Mutating a nanobody against a bacterial DUF3846 domain-containing protein

An arginine stood out at this site, on a strand among hydrophobic residues, with acidic loops nearby. It belonged to our target, a bacterial DUF3846 domain-containing protein, and the binder was a nanobody. Every structure and outcome here reflects a computed picture of the interface, and none was measured in a laboratory.

The target sequence: MKAILIDPRGKPPVSEIDVVNELEPLQKIVGGYLEAHRLESGDLLLVDEDYNMKANPKFKGKFDIKWVVRPGRTRTDIFGGRGLIVGSKGDNFTDPKLNLLAASRLANIHIS

The starting nanobody: EVQLQESGGGLVQAGGSLRLSCAASGRFFSVSPMGWFRQAPGKEREFVAEISVSGGRTYYADSVKGRFTISRDNAKNTVYLQMNSLKPEDTAVYYCAALFGPLRIPDYWGQGTQVTVSS

Numbering runs sequentially along each chain, with no antibody scheme. All mutations were in the binder, and each trial began from the best design so far, the template.

Trial 1. G101E replaced a CDR3 glycine that only grazed that arginine, the target's R38. The variant was predicted to bind less avidly than the template. The glutamate formed a salt bridge with R38, but the binder's D107 lost its own, so one ion pair apparently just displaced another.

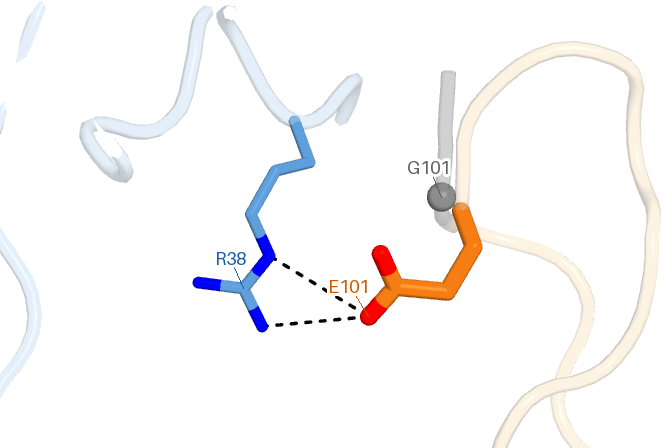
G101E beside target R38, with the old side chain in gray, the new one in orange and target residues in blue. Only one of the repeated predictions is pictured each time, with dashes for its possible hydrogen bonds; only those that persist from model to model count as bonds in the text.

Trial 2. P33S/F100R/Y108W changed a proline against target E35, a phenylalanine against A36 and L44, and a tyrosine hydrogen-bonded to R38. The set was predicted to weaken binding greatly. Those contacts faded, and the new arginine sat near target R38. Repulsion and lost packing probably both contributed.

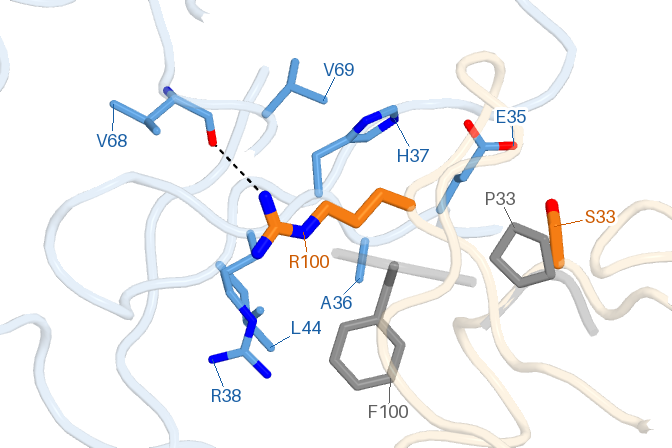
F100R and P33S with target E35, A36, R38 and L44.

Trial 3. F100V/G101Q/P102V rewrote a CDR3 stretch lying on the target's A36, L44, R38 and W67. The prediction suggested poorer binding. The binder's V100 kept the backbone hydrogen bond to R38 but fell short of L44, and Q101 added little. Thinner packing was a plausible cause, though no mutation was isolated.

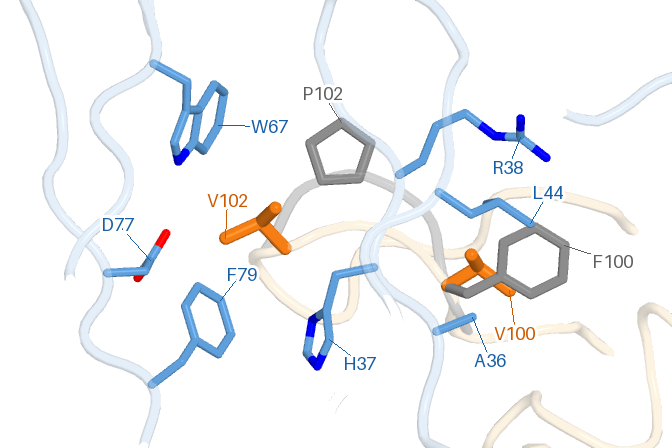
F100V and P102V with target A36, R38, L44 and W67.

Trial 4. S54H altered a CDR2 serine that rested on target Y33 and hydrogen-bonded to E49. The variant was expected to bind about as well, and the template stayed. Histidine made the same contacts, which probably explained the tie.

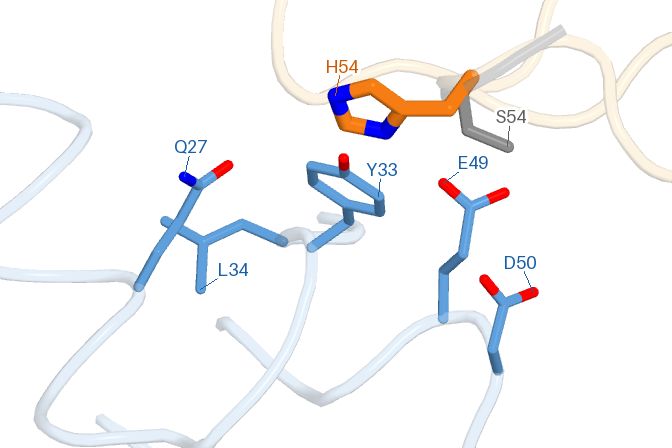
S54H with target Y33, E49 and D50.

Trial 5. D107E lengthened an acidic CDR3 side chain paired with target R38. According to the prediction, the variant bound better, and it became the template. The salt bridge persisted, the binder's Y108 lost its hydrogen bond to R38, and its R27 gained contacts with target D91. The extra methylene may have let the nanobody settle differently while keeping the ion pair.

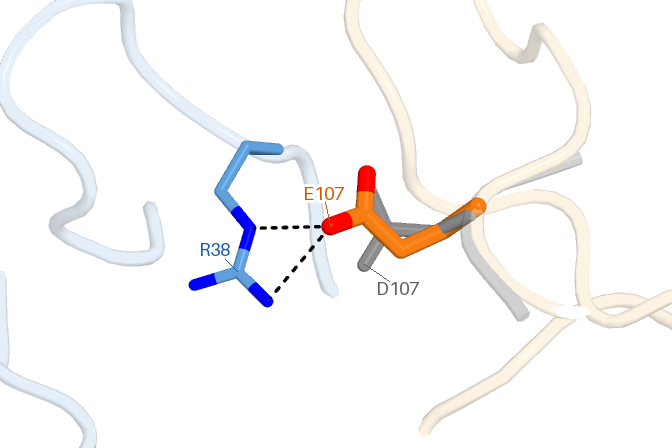
D107E beside target R38.

Trial 6. V53N/F100W/P102N replaced residues touching, in turn, target E35 and E49, A36 and L44, and R38 and W67. The computed effect was strongly unfavorable. Tryptophan still covered A36 and L44, and new hydrogen bonds appeared, but the binder's N102 left R38 and W67, and CDR1 shed several contacts. The polar gains apparently could not repay those losses.

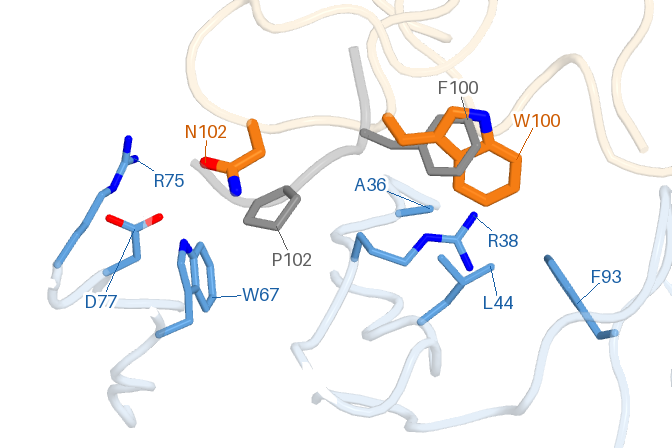
F100W and P102N with target A36, R38, L44 and W67.

Trial 7. F28I removed a CDR1 ring nestled among target L44, S88, D91, N92 and F93. The variant was predicted to bind about as avidly as the template and was set aside. Isoleucine touched only D91, but its backbone and that of the binder's G26 now hydrogen-bonded there, perhaps offsetting the lost packing.

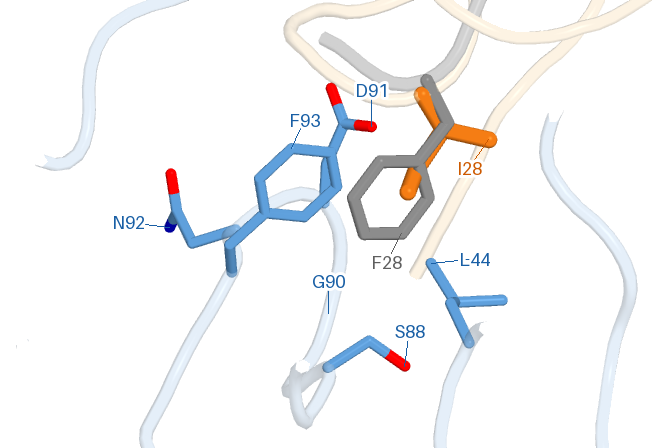
F28I with target L44, S88, D91, N92 and F93.

Trial 8. R27I/V31W/V53K changed an arginine bonded to target N21 and D91, a valine tucked against L34, A36 and F93, and a valine beside E35 and E49. The set sharply weakened predicted binding. The nanobody could not be placed reliably, leaving no contacts to interpret. Tryptophan crowding a valine-sized space was one possibility.

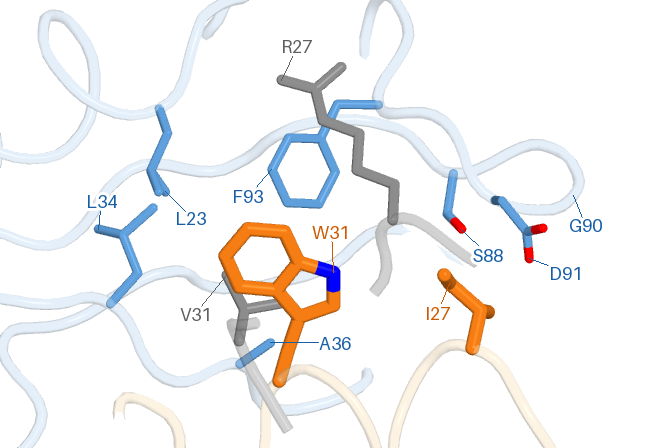
V31W and R27I with target L34, A36, D91 and F93.

Trial 9. V53R altered only the CDR2 valine that leaned on target E35 and bonded through its backbone to E49. The prediction pointed to much poorer binding. Arginine lay against target Y33 without forming a salt bridge, while the binder's S54 lost Y33 and its V31 lost L34. Despite the acidic surroundings, the long side chain seemed to dislodge its neighbors.

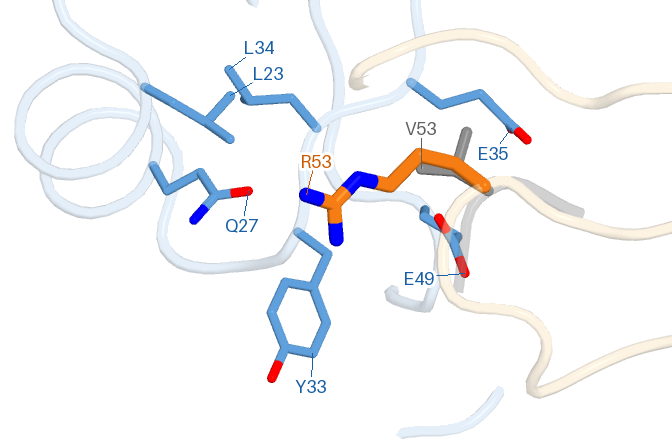
V53R with target Y33, L34, E35 and E49.

Trial 10. F28I/S30N/P102V changed the ring beside target F93, a serine skimming L23 and L34, and the proline on R38 and W67. The variant was modelled as binding better and became the template. The binder's N30 packed against target L23, its V102 met D77, and its V2, S25, G26 and I28 gathered around D91. Since F28I alone had tied, the gain presumably needed at least one of the other mutations.

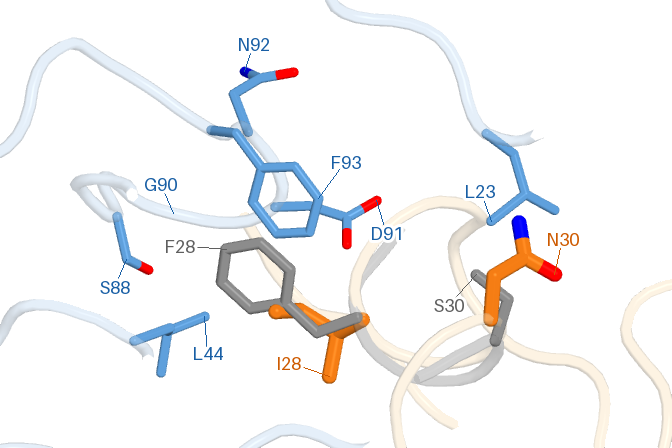
F28I and S30N with target L23, D91 and F93.

Trial 11. V31T/F100L/E107S altered the two hydrophobic residues on target A36 and the glutamate paired with R38. According to the prediction, the variant bound far worse than the template. Threonine kept its backbone bond but lost target L46 and F93, leucine made only glancing contact, and the salt bridge vanished. Several central supports had probably gone at once.

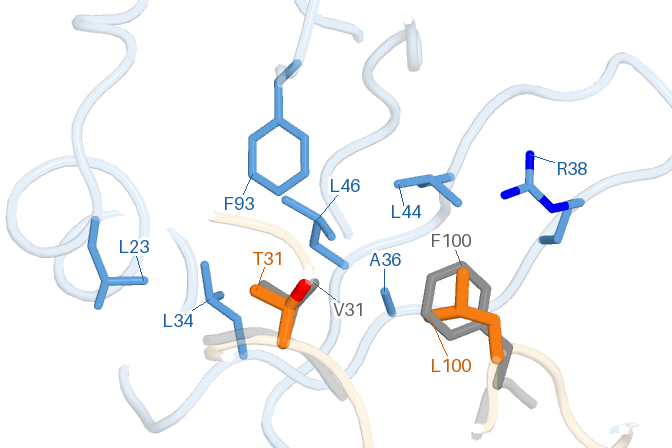
V31T and F100L with target A36, R38, L44, L46 and F93.

Trial 12. G55L/R104G/E107N replaced a glycine with no lasting contact and two residues salt-bridged to target E35 and R38. The computed result was strongly unfavorable. No dependable binding arrangement emerged, so blaming the removal of both ion pairs remained a guess.

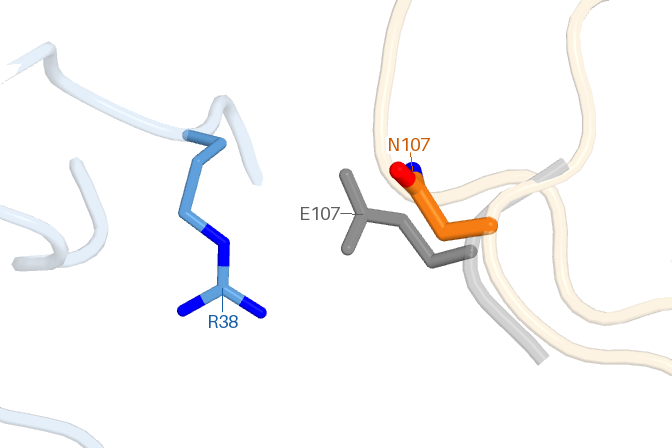
E107N beside target R38, with the variant laid onto the template's pose.

Trial 13. S54D/G55E/L103H changed the serine on target Y33 and E49, the free glycine next to it, and a leucine against target R75. The variant was expected to bind less avidly than the template. Histidine gained a hydrogen bond to R75, but the new aspartate sat close to target E49 and D50, and the binder's R57 lost its bond to E49. Repulsion from this acidic loop was the likeliest explanation.

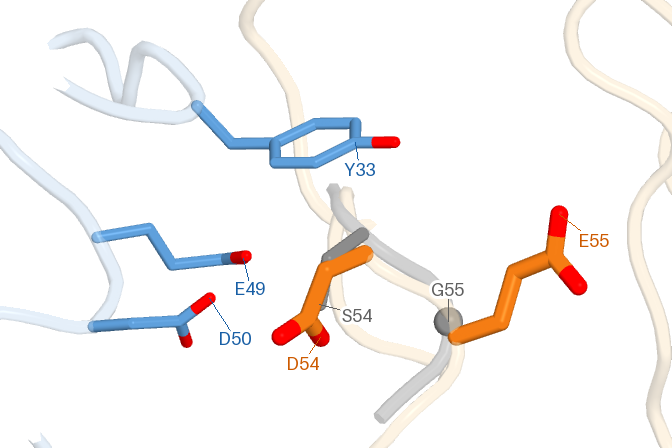
S54D and G55E with target Y33, E49 and D50.

Trial 14. G101R replaced a glycine that by now shared a backbone hydrogen bond with target A36. The mutation was predicted to weaken binding. That bond disappeared, and arginine merely brushed target H37 and R38. With glutamate also losing here, and glutamine in a losing set, the position seemed to need glycine's small size or flexibility.

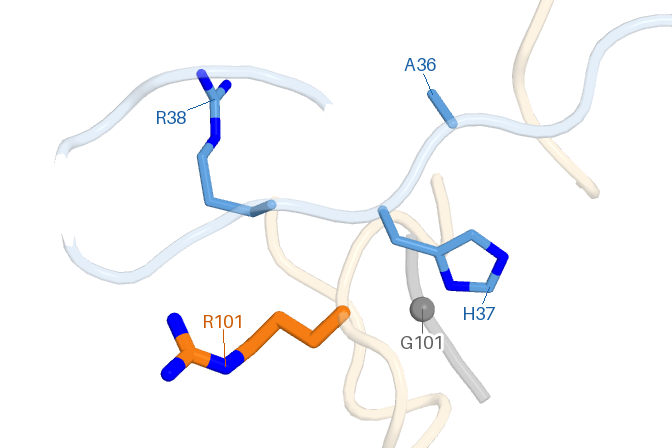
G101R with target A36, H37 and R38.

Trial 15. L103D put an acid in place of the leucine lying on target R75. The prediction suggested unchanged binding, and the template stayed. Aspartate formed a salt bridge with R75 while the binder's R27 lost one with target E22, possibly an even trade.

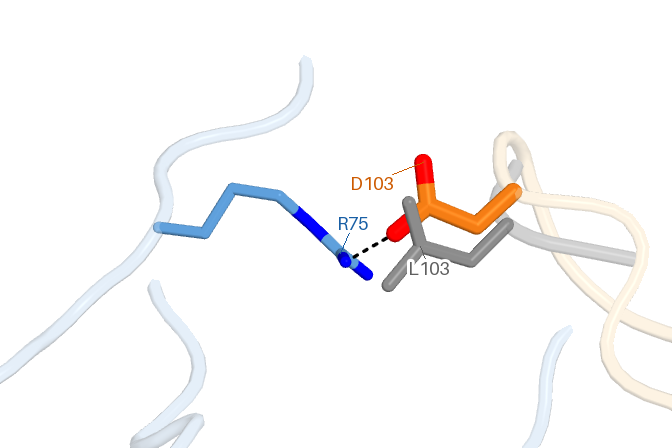
L103D beside target R75.

Trial 16. G56D changed a CDR2 glycine that had no stable partner. The variant was computed to bind about as well and was not kept. The aspartate approached target D50 without evident cost, perhaps because water screened the like charges at the interface's edge.

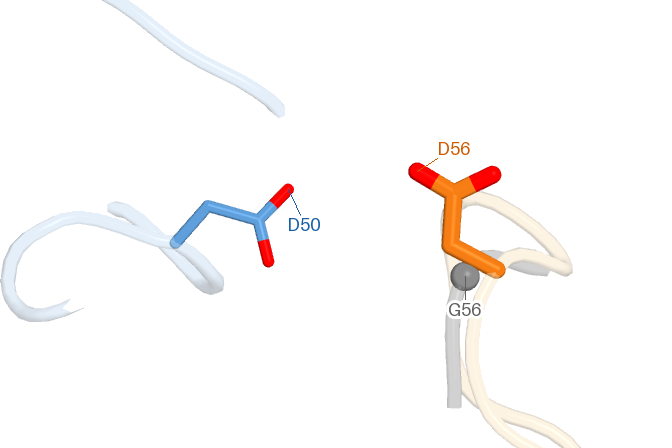
G56D beside target D50.

Trial 17. P33A/V102K/L103D replaced residues resting on target E35, D77 and R75, respectively. According to the prediction, the variant bound better, and it became the template. Alanine let go of E35, and aspartate paired with R75. Lysine stretched along target H37, D77 and F79 and hydrogen-bonded to the backbone of I78. Because L103D alone had tied, lysine's reach was an attractive explanation, though it was never separated from the other two mutations.

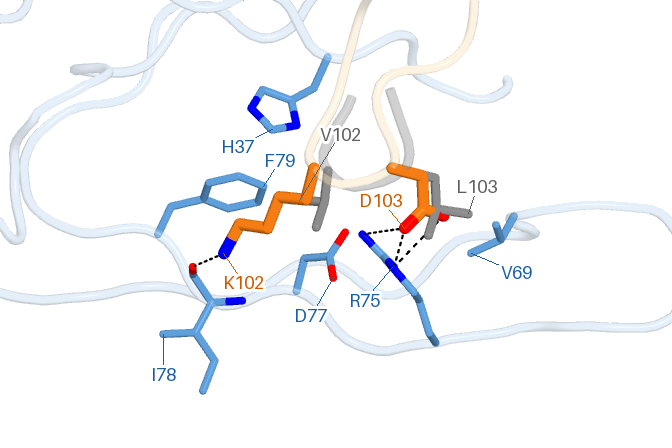
V102K and L103D with target H37, R75, D77, I78 and F79.

Trial 18. N30S/V53R/G56S changed the asparagine on target L23, the valine now on Y33 and E49, and an unengaged glycine. The predicted effect was strongly unfavorable. The contacts did not explain it, since the old ones survived and arginine added a hydrogen bond to target Q27. V53R was the main suspect, having done similar harm alone.

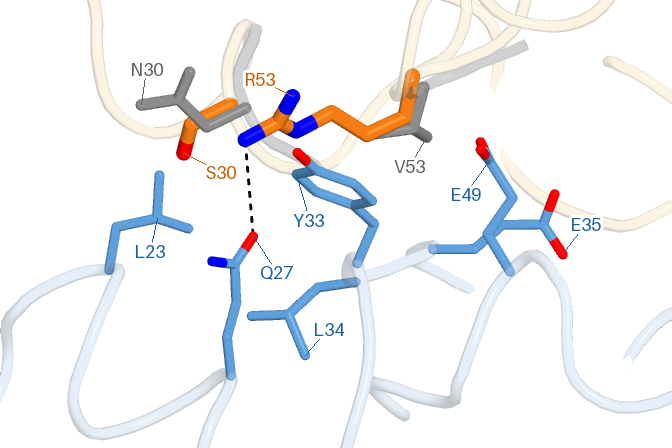
V53R and N30S with target L23, Q27, Y33 and E49.

Trial 19. R104H replaced the CDR3 arginine salt-bridged to target E35. The variant was expected to bind about as avidly as the template, which was retained. Histidine scarcely reached E35, suggesting that this ion pair contributed little here.

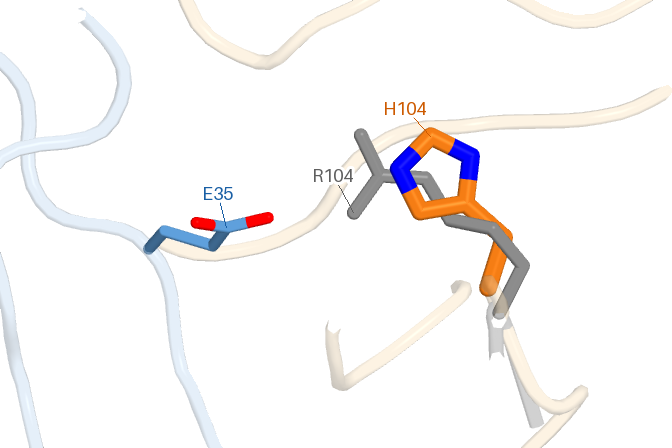
R104H beside target E35.

The best design came from trial 17 and differed from the start by F28I/S30N/P33A/P102K/L103D/D107E. It was predicted to bind far better than the starting nanobody, with a confidently modelled interface.

Its sequence: EVQLQESGGGLVQAGGSLRLSCAASGRIFNVSAMGWFRQAPGKEREFVAEISVSGGRTYYADSVKGRFTISRDNAKNTVYLQMNSLKPEDTAVYYCAALFGKDRIPEYWGQGTQVTVSS

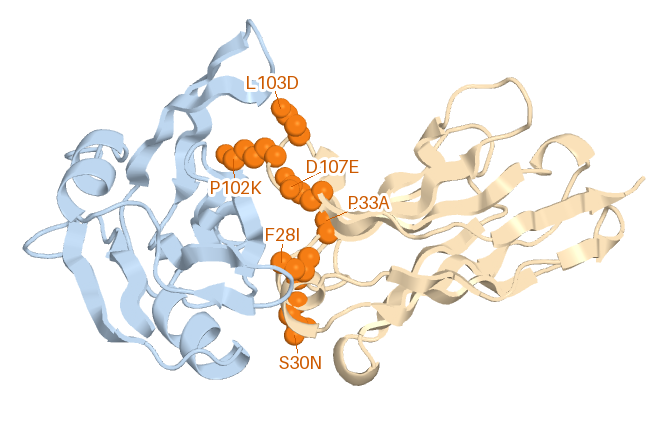
The whole final complex, with the target in pale blue, the binder in pale orange and the side chains that differ from the start as orange spheres.

So what did this target want? At the center, the predictions favored a compact hydrophobic V31 and an aromatic F100 on the binder, covering the target's strands around A36, with G101 bonding backbone to backbone. The evidence for V31 and F100 came only from combined mutations. Target R38 was better served by glutamate than aspartate at binder position 107.

Around that center, the favored design gathered CDR1 backbone bonds on target D91, held N21 with its R27 and set its N30 on L23. Its long K102 reached target H37 and F79, and its acidic D103 faced R75. In CDR2, the predictions favored a small V53 and an uncharged hydrogen-bonding residue at 54, next to target Y33 and E49.

They disfavored long basic residues at binder position 53, side chains at 101, and combinations that added acids at 54 and 55 or removed the acid at 107. A new salt bridge alone was no assurance of better predicted binding, because it could come at the cost of an existing contact.